Target, an MmcQ-like protein from Levilactobacillus: MEMTKEALIAFSSAGKKVSVDEPFNAPGRRNRIVFDALRHAASKKIFGLAYEKKGSLYLDLKCDPGRIDELVNTMPYILPGQHFTKQHWITLDISQVPSRETLGKLVEASYQLTD

Starting antibody Fv, each chain numbered sequentially: VH: EVQLVESGGGLVQPGGSLRLSCAASGFDFSETAMNWVRQAPGKGLEWVGEIASDEDDTTTHYAESVKGRFTISRDDSKNSLYLQMNSLKTEDTAVYYCARGLNSFFLEMYDDDDDDPWGQGTTVTVSS VL: DIVMTQTPLSLSVTPGQPASISCKSSQSLLWNPNDIKLNWVLQKPGQSPQRLIYEASIRYSGVPDRFSGSGSGTDFTLKISRVEAEDVGVYYCMQDWRTYTFGQGTKLEIK

A model of the two together, with the target as the first chain:
Amino acid sequence: MEMTKEALIAFSSAGKKVSVDEPFNAPGRRNRIVFDALRHAASKKIFGLAYEKKGSLYLDLKCDPGRIDELVNTMPYILPGQHFTKQHWITLDISQVPSRETLGKLVEASYQLTD
Amino acid sequence: EVQLVESGGGLVQPGGSLRLSCAASGFDFSETAMNWVRQAPGKGLEWVGEIASDEDDTTTHYAESVKGRFTISRDDSKNSLYLQMNSLKTEDTAVYYCARGLNSFFLEMYDDDDDDPWGQGTTVTVSS
Amino acid sequence: DIVMTQTPLSLSVTPGQPASISCKSSQSLLWNPNDIKLNWVLQKPGQSPQRLIYEASIRYSGVPDRFSGSGSGTDFTLKISRVEAEDVGVYYCMQDWRTYTFGQGTKLEIK
């Protein structure tokens, strides 16, 4: 589906208590990738990491480790996590996610896993 | 400059325990995933495990050969990475290296040319 | 587990001659059409490993341009256009598509 990074953050935060910040910005470096971390407002635990790379929009989400291999092998829009451990995180290629309903279910699952 | 210095290696008997340390400097350790890699004498490189950049006990990941026996931890206030090795076997004999992000994605995060070195290694010998 | 297979395991080269090392993965390392999760590492005698190439073909800073990487999918090649004495060591490919796996290594020696 087509979606801006700002729309993705808004959709993923809707109905949740979320704070958003931009981690991983070491002083003195030119950022190629700007990450937006979606955190539980109270605990500050990350449940989503939104970024653009080479013209594509991605969202990293926490996932049940027992399901990751199946999902990555069967869903073209689900890739192994890039920044966090690949054992517990997946990366969504937003352009290939089939519906807002699918996206919302995956975001909700990550939000609950990080509670 | 990025520097990684391993320590804590030594001679230990099978079934014993040993704790390795890696002192890090020259980068933001608290935001960086860290790895242990080992090399048995005369053999190739073998990944041991990874710990993510945040404190969450579900963020460690281990090679099958060490799972359940080795534990990776970090202390961000001391810029230090640790490897607790329990129930050691003779096949655990190796030089142990620490390295930051083995994932090439880390290099794509910034438009810079920083060297991304490995440590010099610390030797663990498991022998009767 | 993604298995990485290197050939040859040993290579003896006259200085100034080219060298070529093959690496094959048990599955595609194409993470996304624009990202290839294949790396090359060199370990010189008595030294720690040092990074050479990432994303199959991109050289780390300071790596001489006589080193080049190519390939996609499951088949990858590291080439050295003119081998120099300082190139002696063991070359490893490494995947970072899911976890991390090294090839067995290719020992490069000078004739």

All structures and effects on binding described here are computed, not measured.

What happens with heavy-chain p.Asn103Pro/p.Glu108Arg?

Prediction: The calculation strongly disfavors this mutant, so the starting design remains the template for further mutations. In CDR-H3, Asn103 hydrogen-bonds to the backbone of target Gln82, and Glu108 rests against target Lys53. The mutant cannot be placed reliably. Proline cannot donate that bond and arginine would bring positive charge toward a lysine, so either could be responsible.

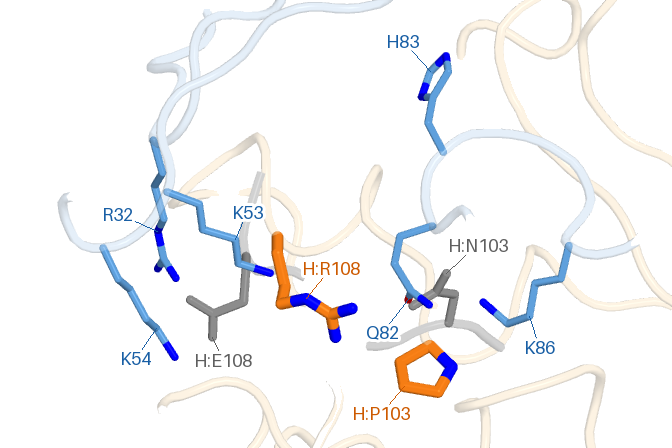
Heavy-chain p.Asn103Pro/p.Glu108Arg near target Lys53 and Gln82, with old side chains gray, new ones orange and target residues blue. Dashes in these pictures mark polar contacts in a single prediction; a bond that most other predictions lack is treated as absent in the text.

How does heavy-chain p.Glu31Tyr/p.Asp114Gln fare?

Prediction: It is about level with the template, which is kept. Position 31 in CDR-H1 lies against target Phe24 as either glutamate or tyrosine, so an aromatic partner seems to add little. Position 114 in CDR-H3 has no lasting target contact in either form.

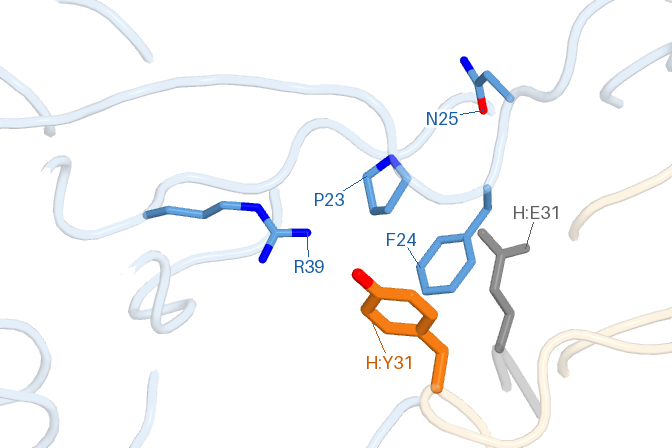
Heavy-chain p.Glu31Tyr beside target Pro23, Phe24, Asn25 and Arg39.

What about heavy-chain p.Arg100Asn with light-chain p.Asp35Thr?

Prediction: The calculation has no real preference, and the template stays. Replacing Arg100 in CDR-H3 removes a positive charge close to target Arg29. Meanwhile, Thr35 in CDR-L1 only grazes target Lys53 and Lys54, where aspartate forms salt bridges. Relieved repulsion may offset lost attraction.

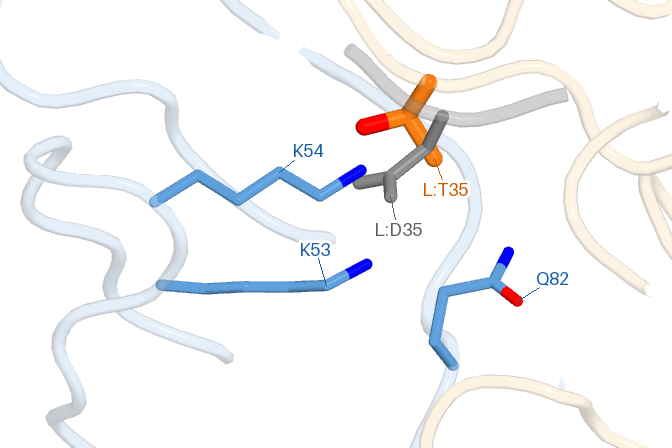
Light-chain p.Asp35Thr with target Lys53, Lys54 and Gln82.

What is the effect of light-chain p.Trp31Phe/p.Arg98Tyr?

Prediction: This pair is strongly disfavored and is dropped. Trp31 in CDR-L1 covers target Tyr58, Leu79, Pro80, Gln82 and Thr91 and hydrogen-bonds to the Pro80 backbone. Arg98 in CDR-L3 forms a salt bridge with target Asp69 and a hydrogen bond to the backbone of target Lys86. The mutant's structure is uncertain, but phenylalanine lacks tryptophan's breadth and ring NH, and tyrosine lacks arginine's charge. Either loss could matter.

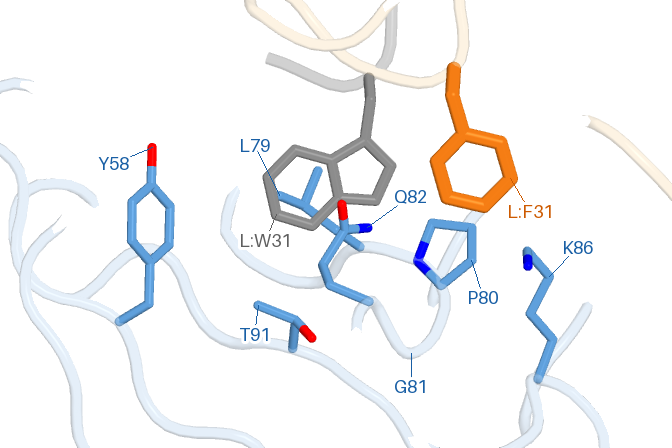
Light-chain p.Trp31Phe among target Tyr58, Leu79, Pro80, Gln82 and Thr91.

How does heavy-chain p.Asn103Ser with light-chain p.Trp97Arg compare?

Prediction: Neither favored nor disfavored, it leaves the template in place. Ser103 loses the hydrogen bond to target Gln82. In CDR-L3, Trp97 leans on target Val72 and Pro80, whereas Arg97 keeps the Pro80 contact and bonds to Gln82 through its own backbone. Neither original side chain appears essential, although shifting contacts elsewhere may compensate.

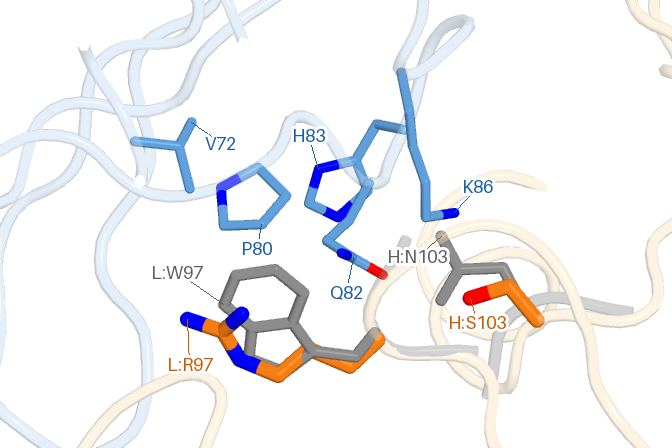
Light-chain p.Trp97Arg and heavy-chain p.Asn103Ser near target Val72, Pro80 and Gln82.

What does heavy-chain p.Ser53Gly/p.Asn103Tyr do?

Prediction: The calculation disfavors it, and it is not kept. Position 53 in CDR-H2 is peripheral, brushing target Phe84 as serine and target Thr85 as glycine. Tyr103 gives up the bond to target Gln82 and finds no stable replacement. Since serine is tolerated there, bulk is a likelier problem than the missing bond, though glycine could also loosen CDR-H2.

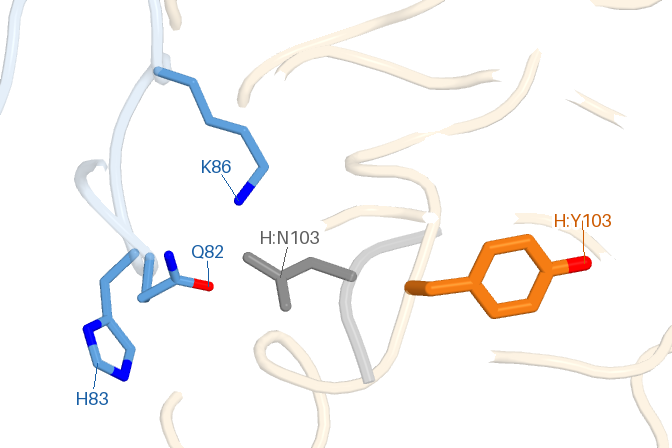
Heavy-chain p.Asn103Tyr with target Gln82, His83 and Lys86.

What happens with heavy-chain p.Glu50Thr/p.Phe105Tyr?

Prediction: The mutant is disfavored, so the template stands. Glu50 in CDR-H2 only skims target Thr85, while Phe105 in CDR-H3 nestles against target Phe35, Gln82 and His83. No dependable model of the new contacts emerges. Tyrosine's hydroxyl may be hard to accommodate at that site, but an effect of losing Glu50 cannot be excluded.

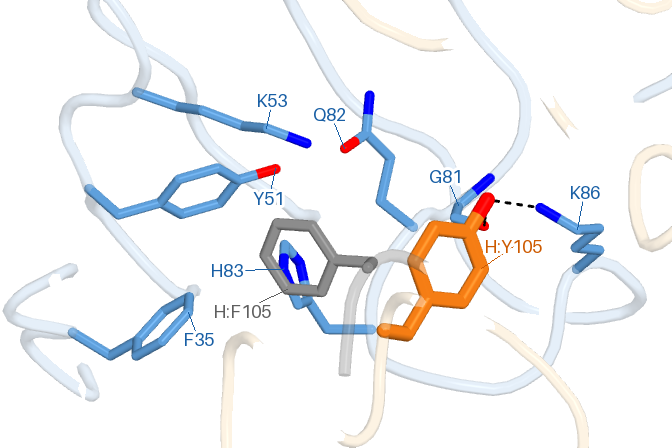
Heavy-chain p.Phe105Tyr among target Phe35, Tyr51, Gln82 and His83.

How does heavy-chain p.Tyr110Arg with light-chain p.Asn32Thr fare?

Prediction: Little changes overall, and the template is retained. Tyr110 in CDR-H3 contacts target Phe24, Arg29 and Asn31 and hydrogen-bonds to the Phe24 backbone. Arg110 instead bonds to Arg29 through its own backbone while bringing like charges together. In CDR-L1, Thr32 loses asparagine's hydrogen bond to target Tyr58 and hardly reaches target Leu79. New packing may make up the difference, as heavy-chain Glu108 meets target Ile33 and Phe35, and heavy-chain Met109 meets target Phe84.

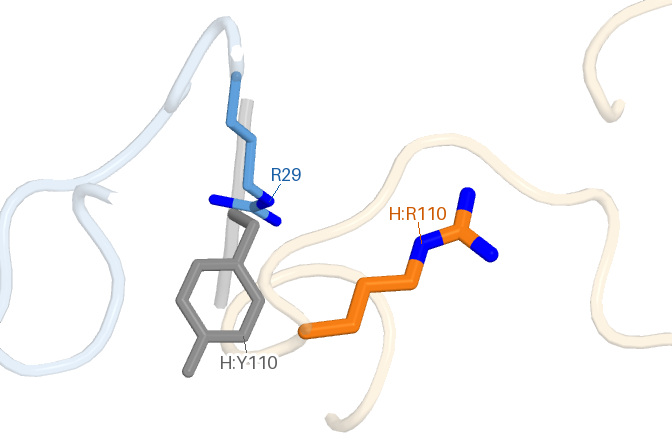
Heavy-chain p.Tyr110Arg beside target Arg29, with the old binder laid onto the new pose.

What about heavy-chain p.Asp114Glu with light-chain p.Arg98Glu?

Prediction: Strongly disfavored by the calculation, this mutant is set aside. Its placement is unresolved, but Glu98 would replace the salt bridge to target Asp69 with facing negative charges and forfeit the bond to the backbone of target Lys86. Heavy-chain Asp114 makes no consistent contact and tolerates glutamine, so losing Arg98 is the more plausible cause, though it is not tested alone.

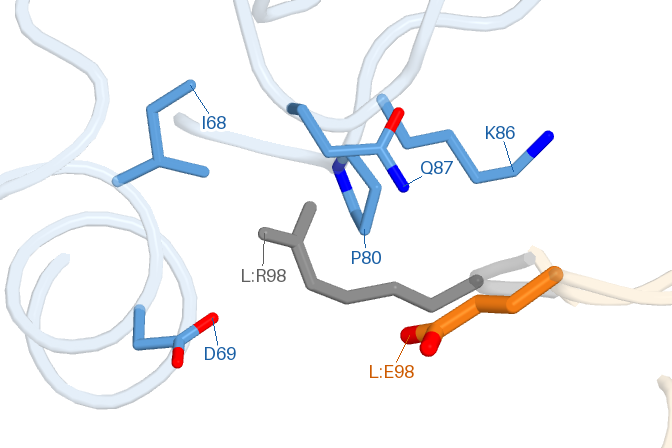
Light-chain p.Arg98Glu near target Ile68, Asp69, Lys86 and Gln87.

What is the effect of light-chain p.Asn34Met/p.Glu55Arg?

Prediction: The template is favored over this mutant by a wide margin and stays. Asn34 in CDR-L1 bonds to target Lys54 through its backbone, which methionine could also do in principle. Glu55 in CDR-L2 forms salt bridges with target Lys53 and Lys54. Arginine would probably repel those lysines, although the mutant yields no trustworthy structure to confirm this.

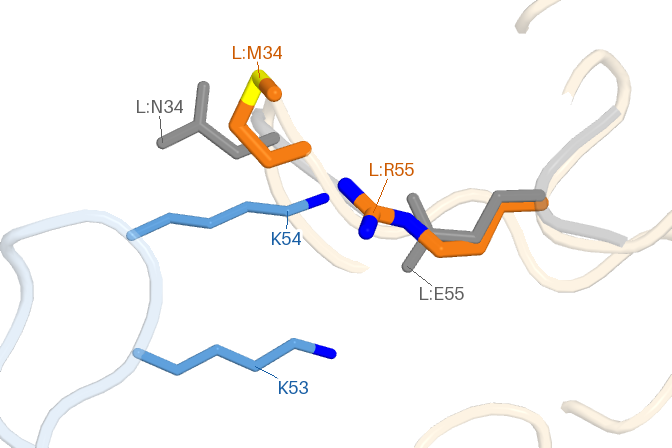
Light-chain p.Asn34Met/p.Glu55Arg by target Lys53 and Lys54, with the mutant laid onto the template's pose.

How does heavy-chain p.Phe105Val/p.Asp112Asn compare?

Prediction: The result is essentially neutral, and neither mutation is carried forward. Val105 still meets target Gln82 and His83 but no longer reaches target Phe35. Asn112, also in CDR-H3, loses the salt bridge to target Arg29 and only brushes target Arg30 and Arg32. Heavy-chain Glu108 settles against target Ile33 and Phe35, perhaps compensating for the missing ring.

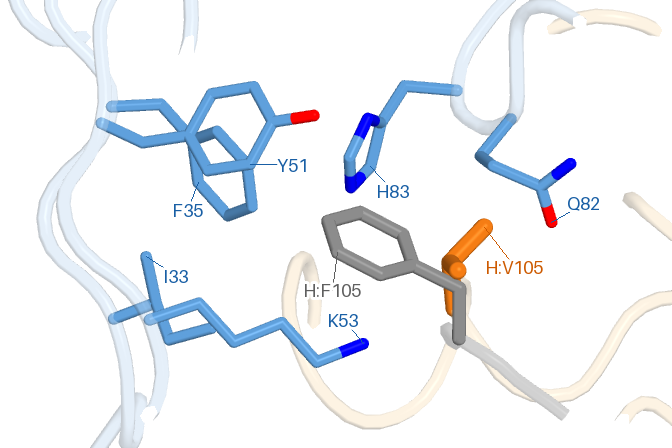
Heavy-chain p.Phe105Val among target Ile33, Phe35, Gln82 and His83.

What does heavy-chain p.Glu50Asn with light-chain p.Lys37Thr do?

Prediction: The calculation strongly disfavors the pair, leaving the template unchanged. Lys37 in CDR-L1 lies against target Gln82 and hydrogen-bonds to it, despite the nearby positive charge of target Lys53. The mutant's arrangement is uncertain, but threonine may be too short to reach Gln82. Both mutants lacking heavy-chain Glu50 are also disfavored, which its faint contact with target Thr85 does not explain.

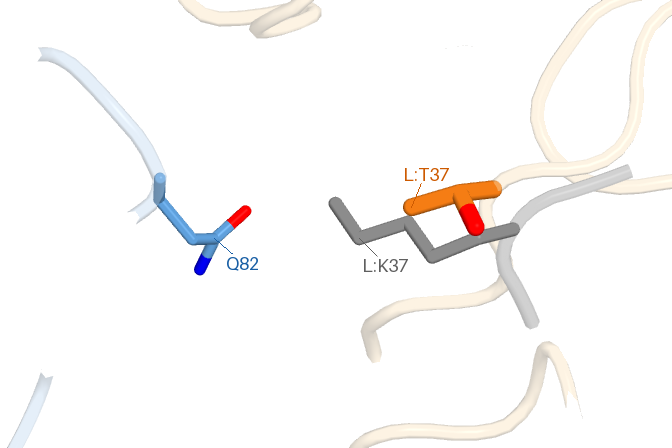
Light-chain p.Lys37Thr beside target Gln82, with the mutant laid onto the template's pose.

What happens with light-chain p.Pro33Lys/p.Asp96Glu?

Prediction: This mutant is favored by the calculation and becomes the template. Pro33 in CDR-L1 has no settled target contact, whereas Lys33 hydrogen-bonds to target Ser56 and forms a salt bridge with target Asp93. In CDR-L3, Glu96 loses the backbone hydrogen bond that Asp96 makes to target Lys86. Elsewhere, heavy-chain Asp56 gains contacts with target Phe84 and Thr85. A long, positive side chain reaching an acidic partner plausibly explains the gain, but the mutations are not tested separately.

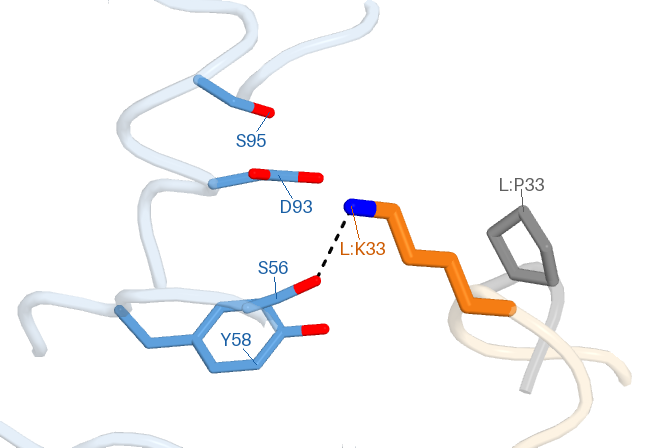
Light-chain p.Pro33Lys with target Ser56, Tyr58, Asp93 and Ser95.

How does heavy-chain p.Leu107Pro/p.Glu108Tyr fare?

Prediction: The calculation favors it over the new template, and both CDR-H3 mutations are kept. Pro107 loses the backbone hydrogen bond from Leu107 to target Arg32. Glu108 forms a salt bridge with target Lys53 in this template. Tyr108 instead lies along target Ile33, Lys53 and Lys54, hydrogen-bonds to Lys54, and takes over backbone pairing with target Arg32 and Ile33 from heavy-chain Met109. The ring may suit isoleucine and the lysines' hydrocarbon stems, while proline may steady the loop. Their individual shares are unknown.

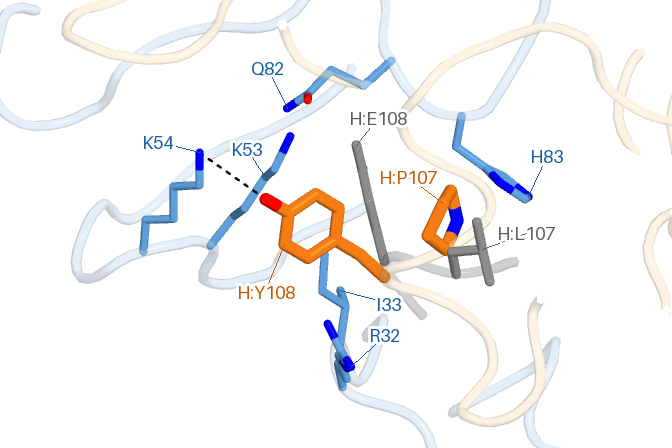
Heavy-chain p.Leu107Pro/p.Glu108Tyr near target Arg32, Ile33, Lys53 and Lys54.

Which design comes out best overall?

Prediction: The design combining light-chain p.Pro33Lys/p.Asp96Glu with heavy-chain p.Leu107Pro/p.Glu108Tyr leads. It is strongly favored over the start, and its interface is modelled with confidence.

Its sequence: VH: EVQLVESGGGLVQPGGSLRLSCAASGFDFSETAMNWVRQAPGKGLEWVGEIASDEDDTTTHYAESVKGRFTISRDDSKNSLYLQMNSLKTEDTAVYYCARGLNSFFPYMYDDDDDDPWGQGTTVTVSS VL: DIVMTQTPLSLSVTPGQPASISCKSSQSLLWNKNDIKLNWVLQKPGQSPQRLIYEASIRYSGVPDRFSGSGSGTDFTLKISRVEAEDVGVYYCMQEWRTYTFGQGTKLEIK

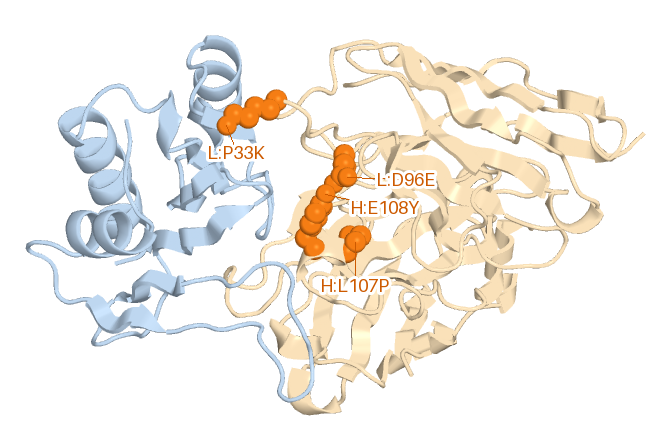
The whole final complex, with the target pale blue, the binder pale orange and side chains that differ from the start as orange spheres.

What does this target want from a binder?

On the light chain, the predictions favor a broad aromatic residue and matched charges. Trp31 covers the patch around target Pro80, Arg98 pairs with target Asp69, Lys33 with target Asp93, and Glu55 with target Lys53 and Lys54.

On the heavy chain, they favor hydrophobic and aromatic CDR-H3 side chains, with Phe105 and Met109 against target Phe35 and His83, and Tyr108, preceded by Pro107, along target Ile33, Lys53 and Lys54. Valine appears tolerable at 105, and position 103 suits a small polar residue. Acidic heavy-chain residues complete the modelled interface: Glu55 meets target Arg39, Asp57 meets target Lys45 and Lys62, and Asp111 meets target Arg30.

The predictions argue against shrinking light-chain Trp31 or Lys37, replacing light-chain Arg98 or heavy-chain Glu50, and pointing arginine at target Lys53 and Lys54. They also discourage proline or tyrosine at heavy-chain 103 and tyrosine at heavy-chain 105. Because every mutant carries paired mutations, each preference at a single position remains an inference.